# Mutating a minibinder against a DUF3846 protein

The target is a DUF3846 domain-containing protein from Lachnospiraceae.

Target sequence: MKQEKIQAYLLRVNKLSGVVYKGYLAEVDNILEAEQRYVNYDEPHGLIAVVSITDKIDVICNDEGKLKNFPMNRFFVDDDGGVWDLLVGNAMCVRHNKDGEFTSILPEDIPVIEKHLVPIYPQGLIDYDESEERL

Starting binder: MINFGAKGADDILEMLLYGLQEQLQFILEIRGASEEEIREKTEFLSAKFAELKDAYEKGEATDLEAFQALAEAMPELLQ

This is the structural model for those sequences.
Amino acid sequence: MKQEKIQAYLLRVNKLSGVVYKGYLAEVDNILEAEQRYVNYDEPHGLIAVVSITDKIDVICNDEGKLKNFPMNRFFVDDDGGVWDLLVGNAMCVRHNKDGEFTSILPEDIPVIEKHLVPIYPQGLIDYDESEERL
Amino acid sequence: MINFGAKGADDILEMLLYGLQEQLQFILEIRGASEEEIREKTEFLSAKFAELKDAYEKGEATDLEAFQALAEAMPELLQ
Repeated sequence: MKQEKIQAYLLRVNKLSGVVYKGYLAEVDNILEAEQRYVNYDEPHGLIAVVSITDKIDVICNDEGKLKNFPMNRFFVDDDGGVWDLLVGNAMCVRHNKDGEFTSILPEDIPVIEKHLVPIYPQGLIDYDESEERL
Repeated sequence: MINFGAKGADDILEMLLYGLQEQLQFILEIRGASEEEIREKTEFLSAKFAELKDAYEKGEATDLEAFQALAEAMPELLQ
């Protein structure tokens, strides 16, 4: 069955160095396949978690990342500015529709994502260069 | 054994400390740092954690401010 391409907002952290990158939009050809490879750092059989940050926006991440000691990426922040969890490892932000299917992040969603997913380092974010990694 | 989800600020700050200490130790070992340097810098993070936890508990910093201040020690320790 043909999968529609979607725009995801990617939150990358380098597994070895712990470098936290600025978020960026990327077109994803097959979200189900990409989520497995991206959030599991190309390791097979990783478990996926889906965490809602708003009624429209979900964060796809590894369900066992803390157990696997994935590097820290962002703080989860609620509407009141309170930190309620720690995001580890790579993540993909997407919207969902009424049927629970993942859909594209829109440009207006980016400020909302940045409000709810605050980098653990207030300085030192690096622009991601796709030439360093393939996904 | 590992907390499956930190629900309070104290739990999150503690998770951050242990994660930062693991990362610090890993990087310093790759660089060939002595056991003494690794211990000293790891203890510095623990002391900073205690200071920031106290500031947070007294209302002198928000939880986000304390968490970010702890993480900001890492670039300084890795110079």

Every structure and outcome here comes from computational prediction, not from an experiment.

## The edge of helix 1

What happens when the binder's first helix takes p.Gly19Ala, p.Gln23Glu and p.Ile27His together? Predicted binding is essentially unchanged. Ala19 rests against the target's Met72, which glycine only grazed. Position 23 stays marginal, trading faint contact with target Ser17 and Gly18 for faint contact with Met72, and His27 loses the isoleucine's brush with Ser17. These small shifts add up to no advantage, so the starting design remains the incumbent, the best so far.

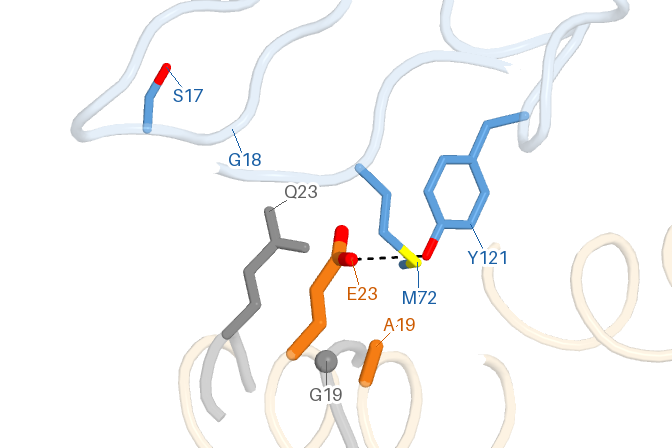
Mutations p.Gln23Glu and p.Gly19Ala near target Ser17, Gly18, Met72 and Tyr121, with old side chains in gray, new ones in orange and target residues in blue. In every panel, a dashed line is a polar contact in that particular model; the discussion ignores those that don't recur across predictions.

Does removing a charge from that helix with p.Glu22Gln matter? There is no appreciable predicted change, and the incumbent stays. Acid and amide alike only skim the target's Asn69, which may be why they are interchangeable here. Binder Met15 loses contact with target Lys66 at no evident cost.

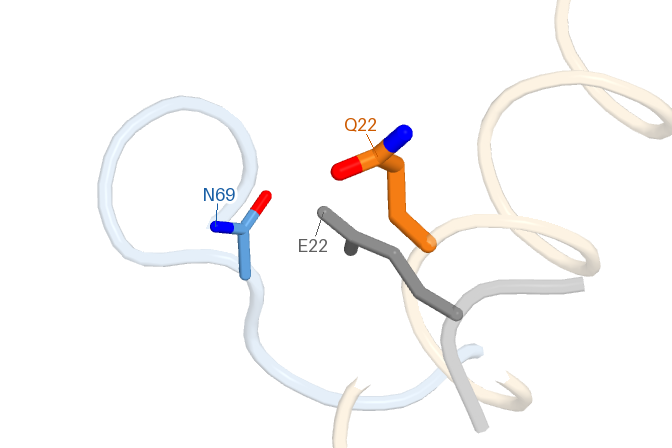
Mutation p.Glu22Gln beside target Asn69.

## Helix 3 and the target's Val83 loop

How does the binder respond to p.Asp63Asn and p.Pro75Gly, both in helix 3? The pair is predicted to strengthen binding and is carried forward. Asn63 keeps the aspartate's hydrogen bond to the backbone of target Val83 and also nestles against Gly82 and Val83. A neutral amide may be easier to bury there than a charge. Elsewhere, binder Ile12 gains target Leu86 and binder Leu16 gains Ile120, while binder Ala71 leaves Tyr121. Position 75 makes no lasting contact in either form, but glycine could alter the helix, so the credit cannot be divided.

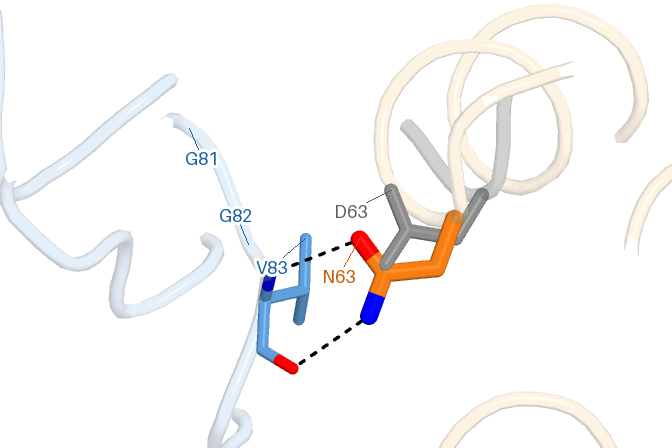
Mutation p.Asp63Asn with target Gly81, Gly82 and Val83.

What about p.Asn63Pro with p.Gln68Lys in the same helix? The result is a large predicted loss, and the binder can no longer be placed reliably. Proline has no side-chain amide to offer the backbone of target Val83, and it constrains the binder's own backbone. Gln68 only brushed target Phe75 and Val118, making position 63 the likelier cause, though the new lysine could contribute.

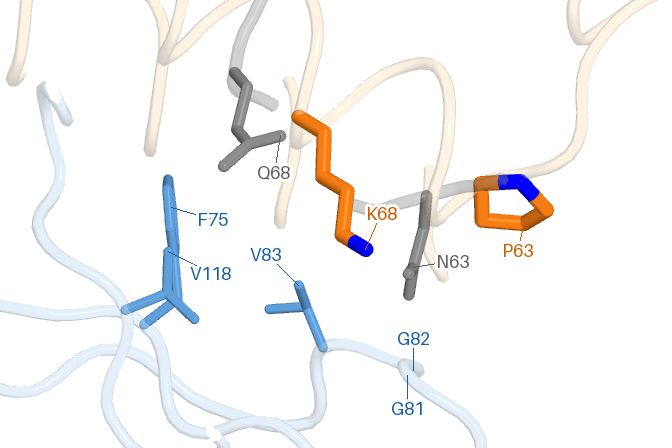
Mutations p.Asn63Pro and p.Gln68Lys near target Phe75, Gly82, Val83 and Val118.

## The hydrophobic face around target Met72 and Phe75

Can helix 1 accept p.Leu20Met, one hydrophobic residue for another? This variant is predicted to weaken binding sharply and yields no trustworthy complex. The incumbent's Leu20 lies against both Met72 and Tyr121 of the target. Methionine has a similar volume but is unbranched and more flexible, so shape may matter here as much as greasiness.

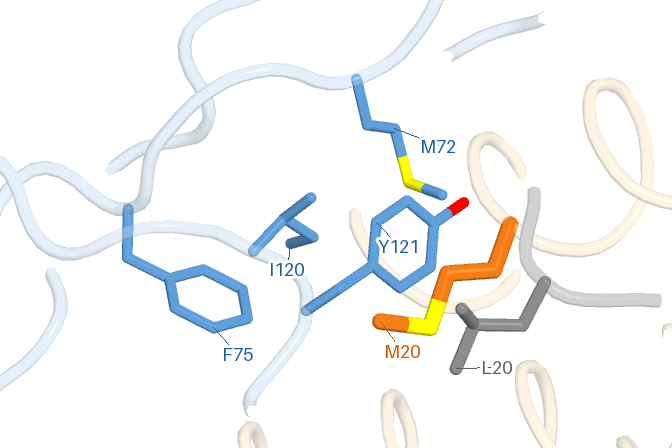
Mutation p.Leu20Met among target Met72, Phe75, Ile120 and Tyr121.

Where does p.Glu22Gln in helix 1 lead when joined by p.Leu64Val and p.Phe67Trp in helix 3? To a large predicted loss, with the binding mode left uncertain. In the incumbent, Leu64 meets target Val77 and Val83, and Phe67 meets Phe75 and Val83. Valine might fall short, while tryptophan might crowd the patch. Glu22 now hydrogen-bonds to target Asn69, so its earlier harmless replacement does not clear it of blame.

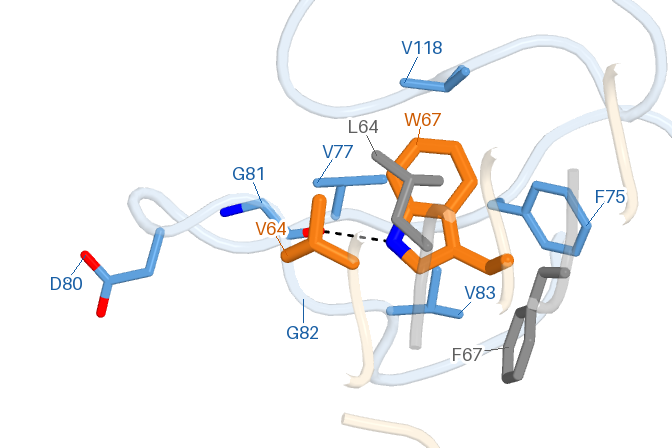
Mutations p.Phe67Trp and p.Leu64Val near target Phe75, Val77 and Val83.

How does the branched alternative p.Leu20Val fare in helix 1? It too is predicted to weaken binding greatly, and no dependable arrangement emerges. Valine is probably too short to span target Met72 and Tyr121 as leucine does, and it is less comfortable in a helix. Together with the methionine result, this suggests that the site needs both leucine's reach and its shape.

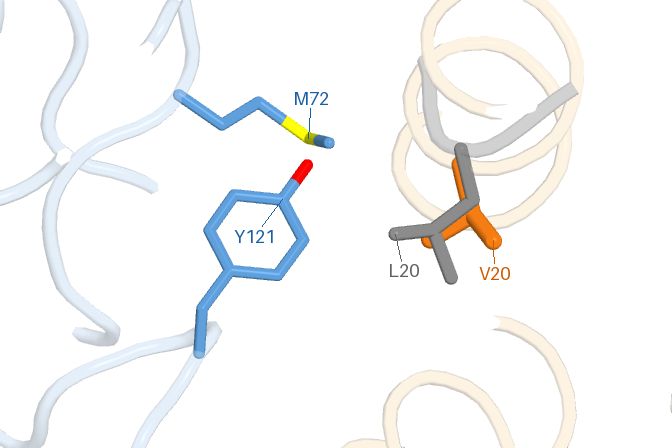
Mutation p.Leu20Val, laid onto the earlier design's pose, with target Met72 and Tyr121.

What do two aromatic rings do, p.Leu16Trp in helix 1 and p.Asn63Phe in helix 3? Predicted binding falls steeply, and the model cannot settle on a position for the binder. Leu16 fits among target Met72, Phe75 and Ile120, where tryptophan may be too bulky. Phenylalanine, meanwhile, cannot make Asn63's side-chain hydrogen bond to target Val83. Either mutation could be enough.

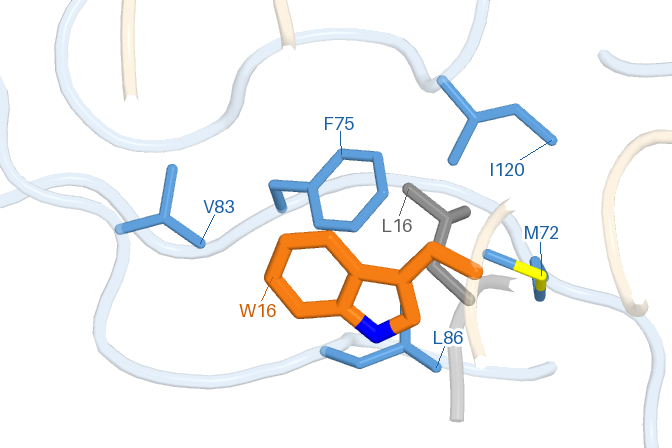
Mutation p.Leu16Trp among target Met72, Phe75, Leu86 and Ile120.

And if p.Leu16Met and p.Leu20Met in helix 1 come with p.Phe67Tyr in helix 3? The predicted loss is large, although most contacts survive. Met16 retains target Met72, Phe75 and Ile120, and Tyr67 retains Phe75 and Val83. Met20, however, keeps Tyr121 but loses Met72, and binder Ile12 lets go of target Leu86. Since p.Leu20Met was damaging alone, it could account for the result, leaving the other two mutations unjudged.

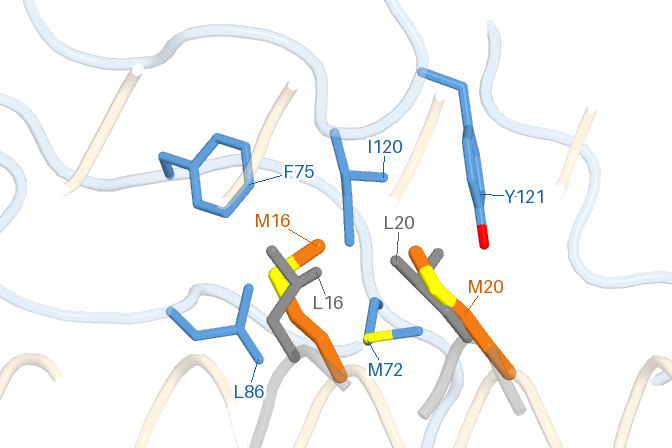
Mutations p.Leu16Met and p.Leu20Met near target Met72, Phe75, Ile120 and Tyr121.

## The target's stretch from Gly82 to Leu86

What follows from p.Asn63Gln and p.Gln68Tyr in helix 3? They are predicted to weaken binding severely, leaving the docking in doubt. Glutamine keeps the amide, but its extra carbon may carry it past the backbone of target Val83. Tyrosine adds bulk where Gln68 only skimmed target Phe75 and Val118. Neither effect is isolated, so a need for a short side chain at 63 remains an inference.

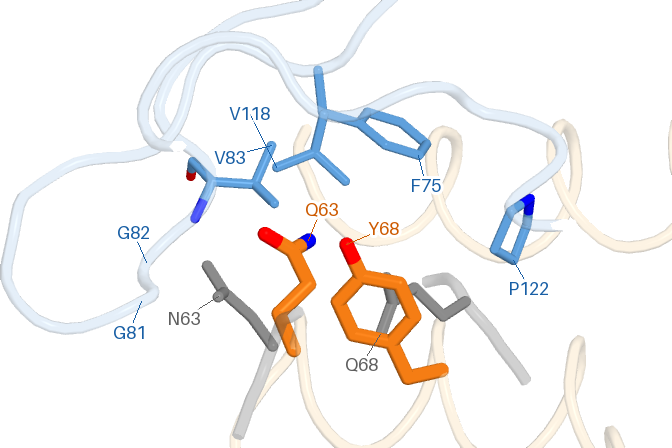
Mutations p.Gln68Tyr and p.Asn63Gln near target Phe75, Val83, Val118 and Pro122.

How do p.Ile12Ala and p.Met15Asp play out early in helix 1? They bring a large predicted loss and no credible bound structure. Ile12 lay along target Trp84, Asp85 and Leu86, and Met15 against Lys66 and Leu86. Both replacements strip away nonpolar surface, and aspartate may be too short to pair well with Lys66 while adding negative charge near Asp85.

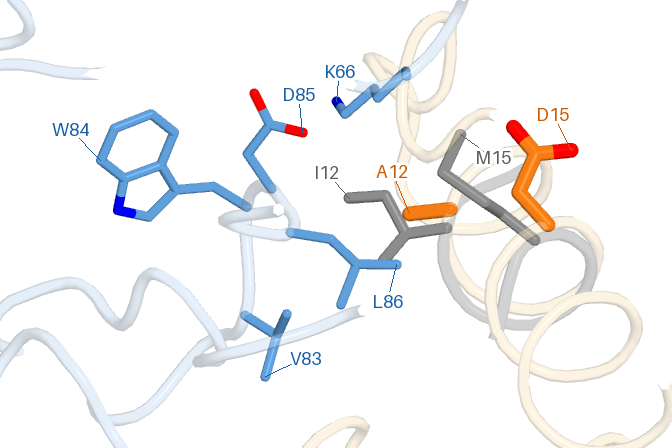
Mutations p.Ile12Ala and p.Met15Asp, laid onto the earlier design's pose, with target Lys66, Trp84, Asp85 and Leu86.

What does trimming a single methyl group with p.Ile12Val do? It is predicted to strengthen binding, and the variant becomes the incumbent. The binder shifts on the target: Val12 keeps Asp85 but exchanges Trp84 and Leu86 for Phe75 and Val83. Binder Leu64 reaches target Phe75, binder Glu72 reaches Tyr121, and binder Gln68 hydrogen-bonds to the backbone of Pro119. In return, binder Leu20 loses Tyr121, and binder Gln23 loses a hydrogen bond to the backbone of target Ser17. Valine plausibly lets the helices reseat while preserving a hydrophobic contact that alanine would largely give up.

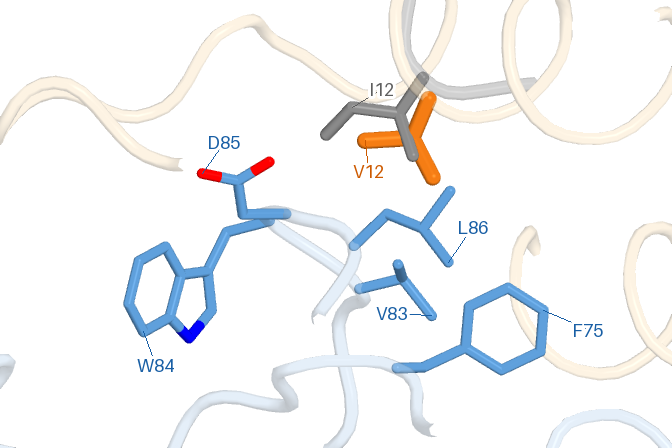
Mutation p.Ile12Val with target Phe75, Val83, Trp84, Asp85 and Leu86.

Does the nearby p.Ala9Gln, also in helix 1, make a difference? Yes, it gives a large predicted loss. Both residues only graze target Val83, so the local contacts do not explain it. Yet binder Val12 and Leu64 both lose target Phe75, and the bond from binder Gln68 to Pro119 disappears. The longer side chain perhaps disturbs the new seating.

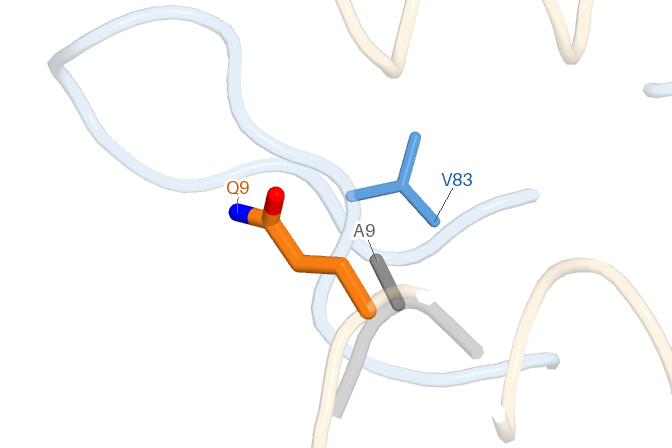
Mutation p.Ala9Gln beside target Val83.

What comes of p.Met15Glu in helix 1 with p.Phe67Met in helix 3? A predicted gain, and both mutations are kept. Glu15 preserves methionine's contacts with target Lys66 and Leu86 and adds a salt bridge to Lys66, despite lying near the like-charged Asp85. Its greater reach may distinguish it from aspartate, though that was tried alongside p.Ile12Ala. Met67 covers target Phe75 and Val83 as phenylalanine did. Binder Val12 trades Phe75 for Leu86, and binder Glu72 leaves Tyr121. The salt bridge is an attractive explanation, but neither mutation is tested alone.

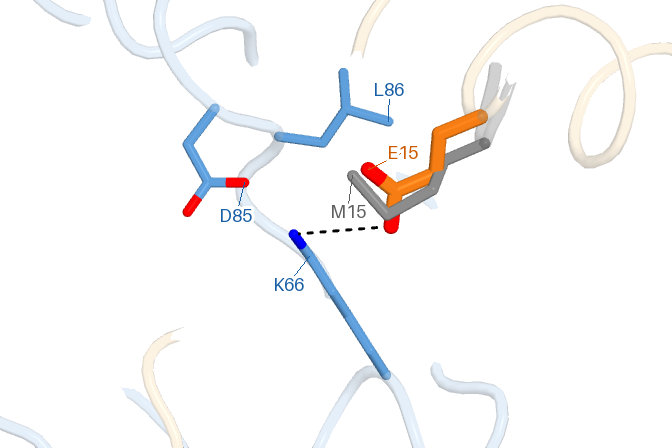
Mutation p.Met15Glu with target Lys66, Asp85 and Leu86.

## The target's Tyr121 loop and the binder's outer surface

What is the effect of p.Gln25Arg in helix 1 and p.Ala71Thr in helix 3? Predicted binding holds level, so neither is kept. Thr71 retains alanine's contact with target Ile120, hydrogen-bonds to its backbone and reaches Tyr121. Position 25 stays clear of the target. Perhaps offsetting the new contacts, binder Leu64 loses target Phe75 and binder Lys7 approaches the like-charged Lys66.

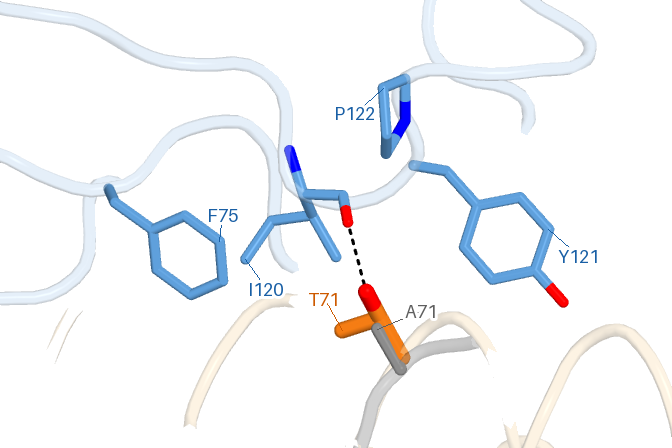
Mutation p.Ala71Thr near target Phe75, Ile120, Tyr121 and Pro122.

How about three charge changes, p.Gly8Arg in the loop before helix 1, p.Glu29Lys within it and p.Ala71Glu in helix 3? Together they are predicted to strengthen binding, making a new incumbent. Position 71 moves from target Ile120 to Tyr121, whose ring can lie against glutamate's nonpolar stem. Binder Leu20 and Met74 also engage Tyr121, and binder Gln23 recovers its bond to target Ser17. Binder Glu15 loses its close fit with target Lys66 and Leu86 but keeps the salt bridge. Arg8 and Lys29 make no lasting target contact, though indirect effects cannot be excluded.

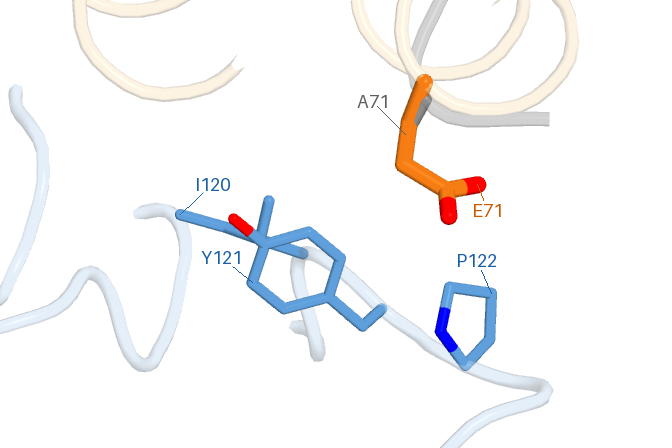
Mutation p.Ala71Glu with target Ile120, Tyr121 and Pro122.

Do p.Glu57Asp in helix 2 and p.Ala69Gln in helix 3 change anything? Predicted binding stays about the same, and the incumbent stands. Neither position engages the target before or after, which probably explains the tolerance. Binder Gln23 loses its bond to target Ser17 without evident penalty.

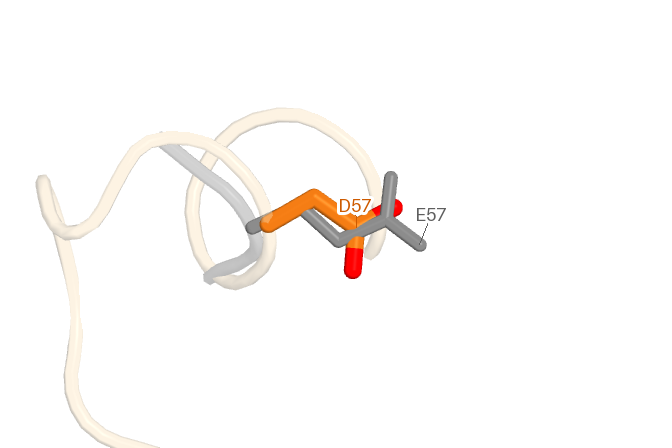
Mutation p.Glu57Asp, with no target residue close enough to be drawn.

## What this target wants from a binder

The best design carries p.Gly8Arg, p.Ile12Val, p.Met15Glu, p.Glu29Lys, p.Asp63Asn, p.Phe67Met, p.Ala71Glu and p.Pro75Gly. It is predicted to bind far more strongly than the starting design, with a confidently modelled interface.

Its sequence: MINFGAKRADDVLEELLYGLQEQLQFILKIRGASEEEIREKTEFLSAKFAELKDAYEKGEATNLEAMQALEEAMGELLQ

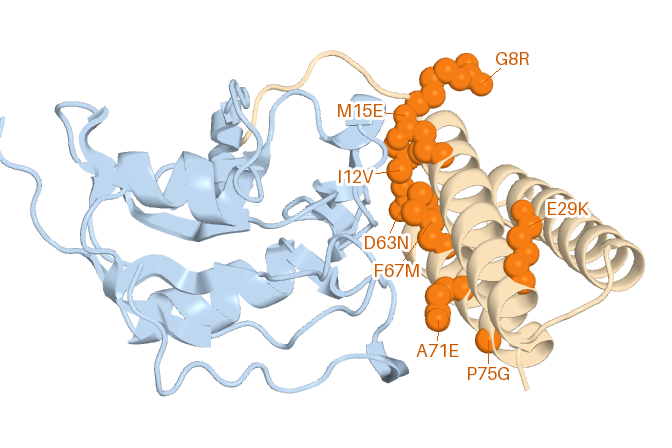
The whole final complex, with the target in pale blue, the binder in pale orange and side chains that differ from the start as orange spheres.

The predictions favor a closely fitted hydrophobic center made of medium-sized side chains. Binder Leu16 covers target Met72 and Phe75, while binder Leu64 and Met67 cover Phe75 and Val83. The clearest preferences, each tested alone, are leucine at binder position 20, against target Met72 and Tyr121, valine over isoleucine at 12, beside Asp85 and Leu86, and alanine over glutamine at 9.

Around that center, they favor a short polar residue, Asn63, bonded to the backbone of target Val83, and a long acidic one, Glu15, paired with target Lys66. Binder Glu71 and Met74 rest against target Tyr121, although the choices at 15, 63, 67 and 71 were all made in combination. Binder Lys7, Glu22 and Gln23 add polar links to target Asp85, Asn69 and Ser17 respectively.

The predictions argue against methionine or valine at binder position 20 and glutamine at 9. With less certainty, because other mutations came along, they also argue against tryptophan at 16 or 67, proline, phenylalanine or glutamine at 63, and shrinking 12 and 15 together. Extra contacts alone do not ensure a predicted gain on this target, and even a conservative swap in the center can bring a large predicted loss.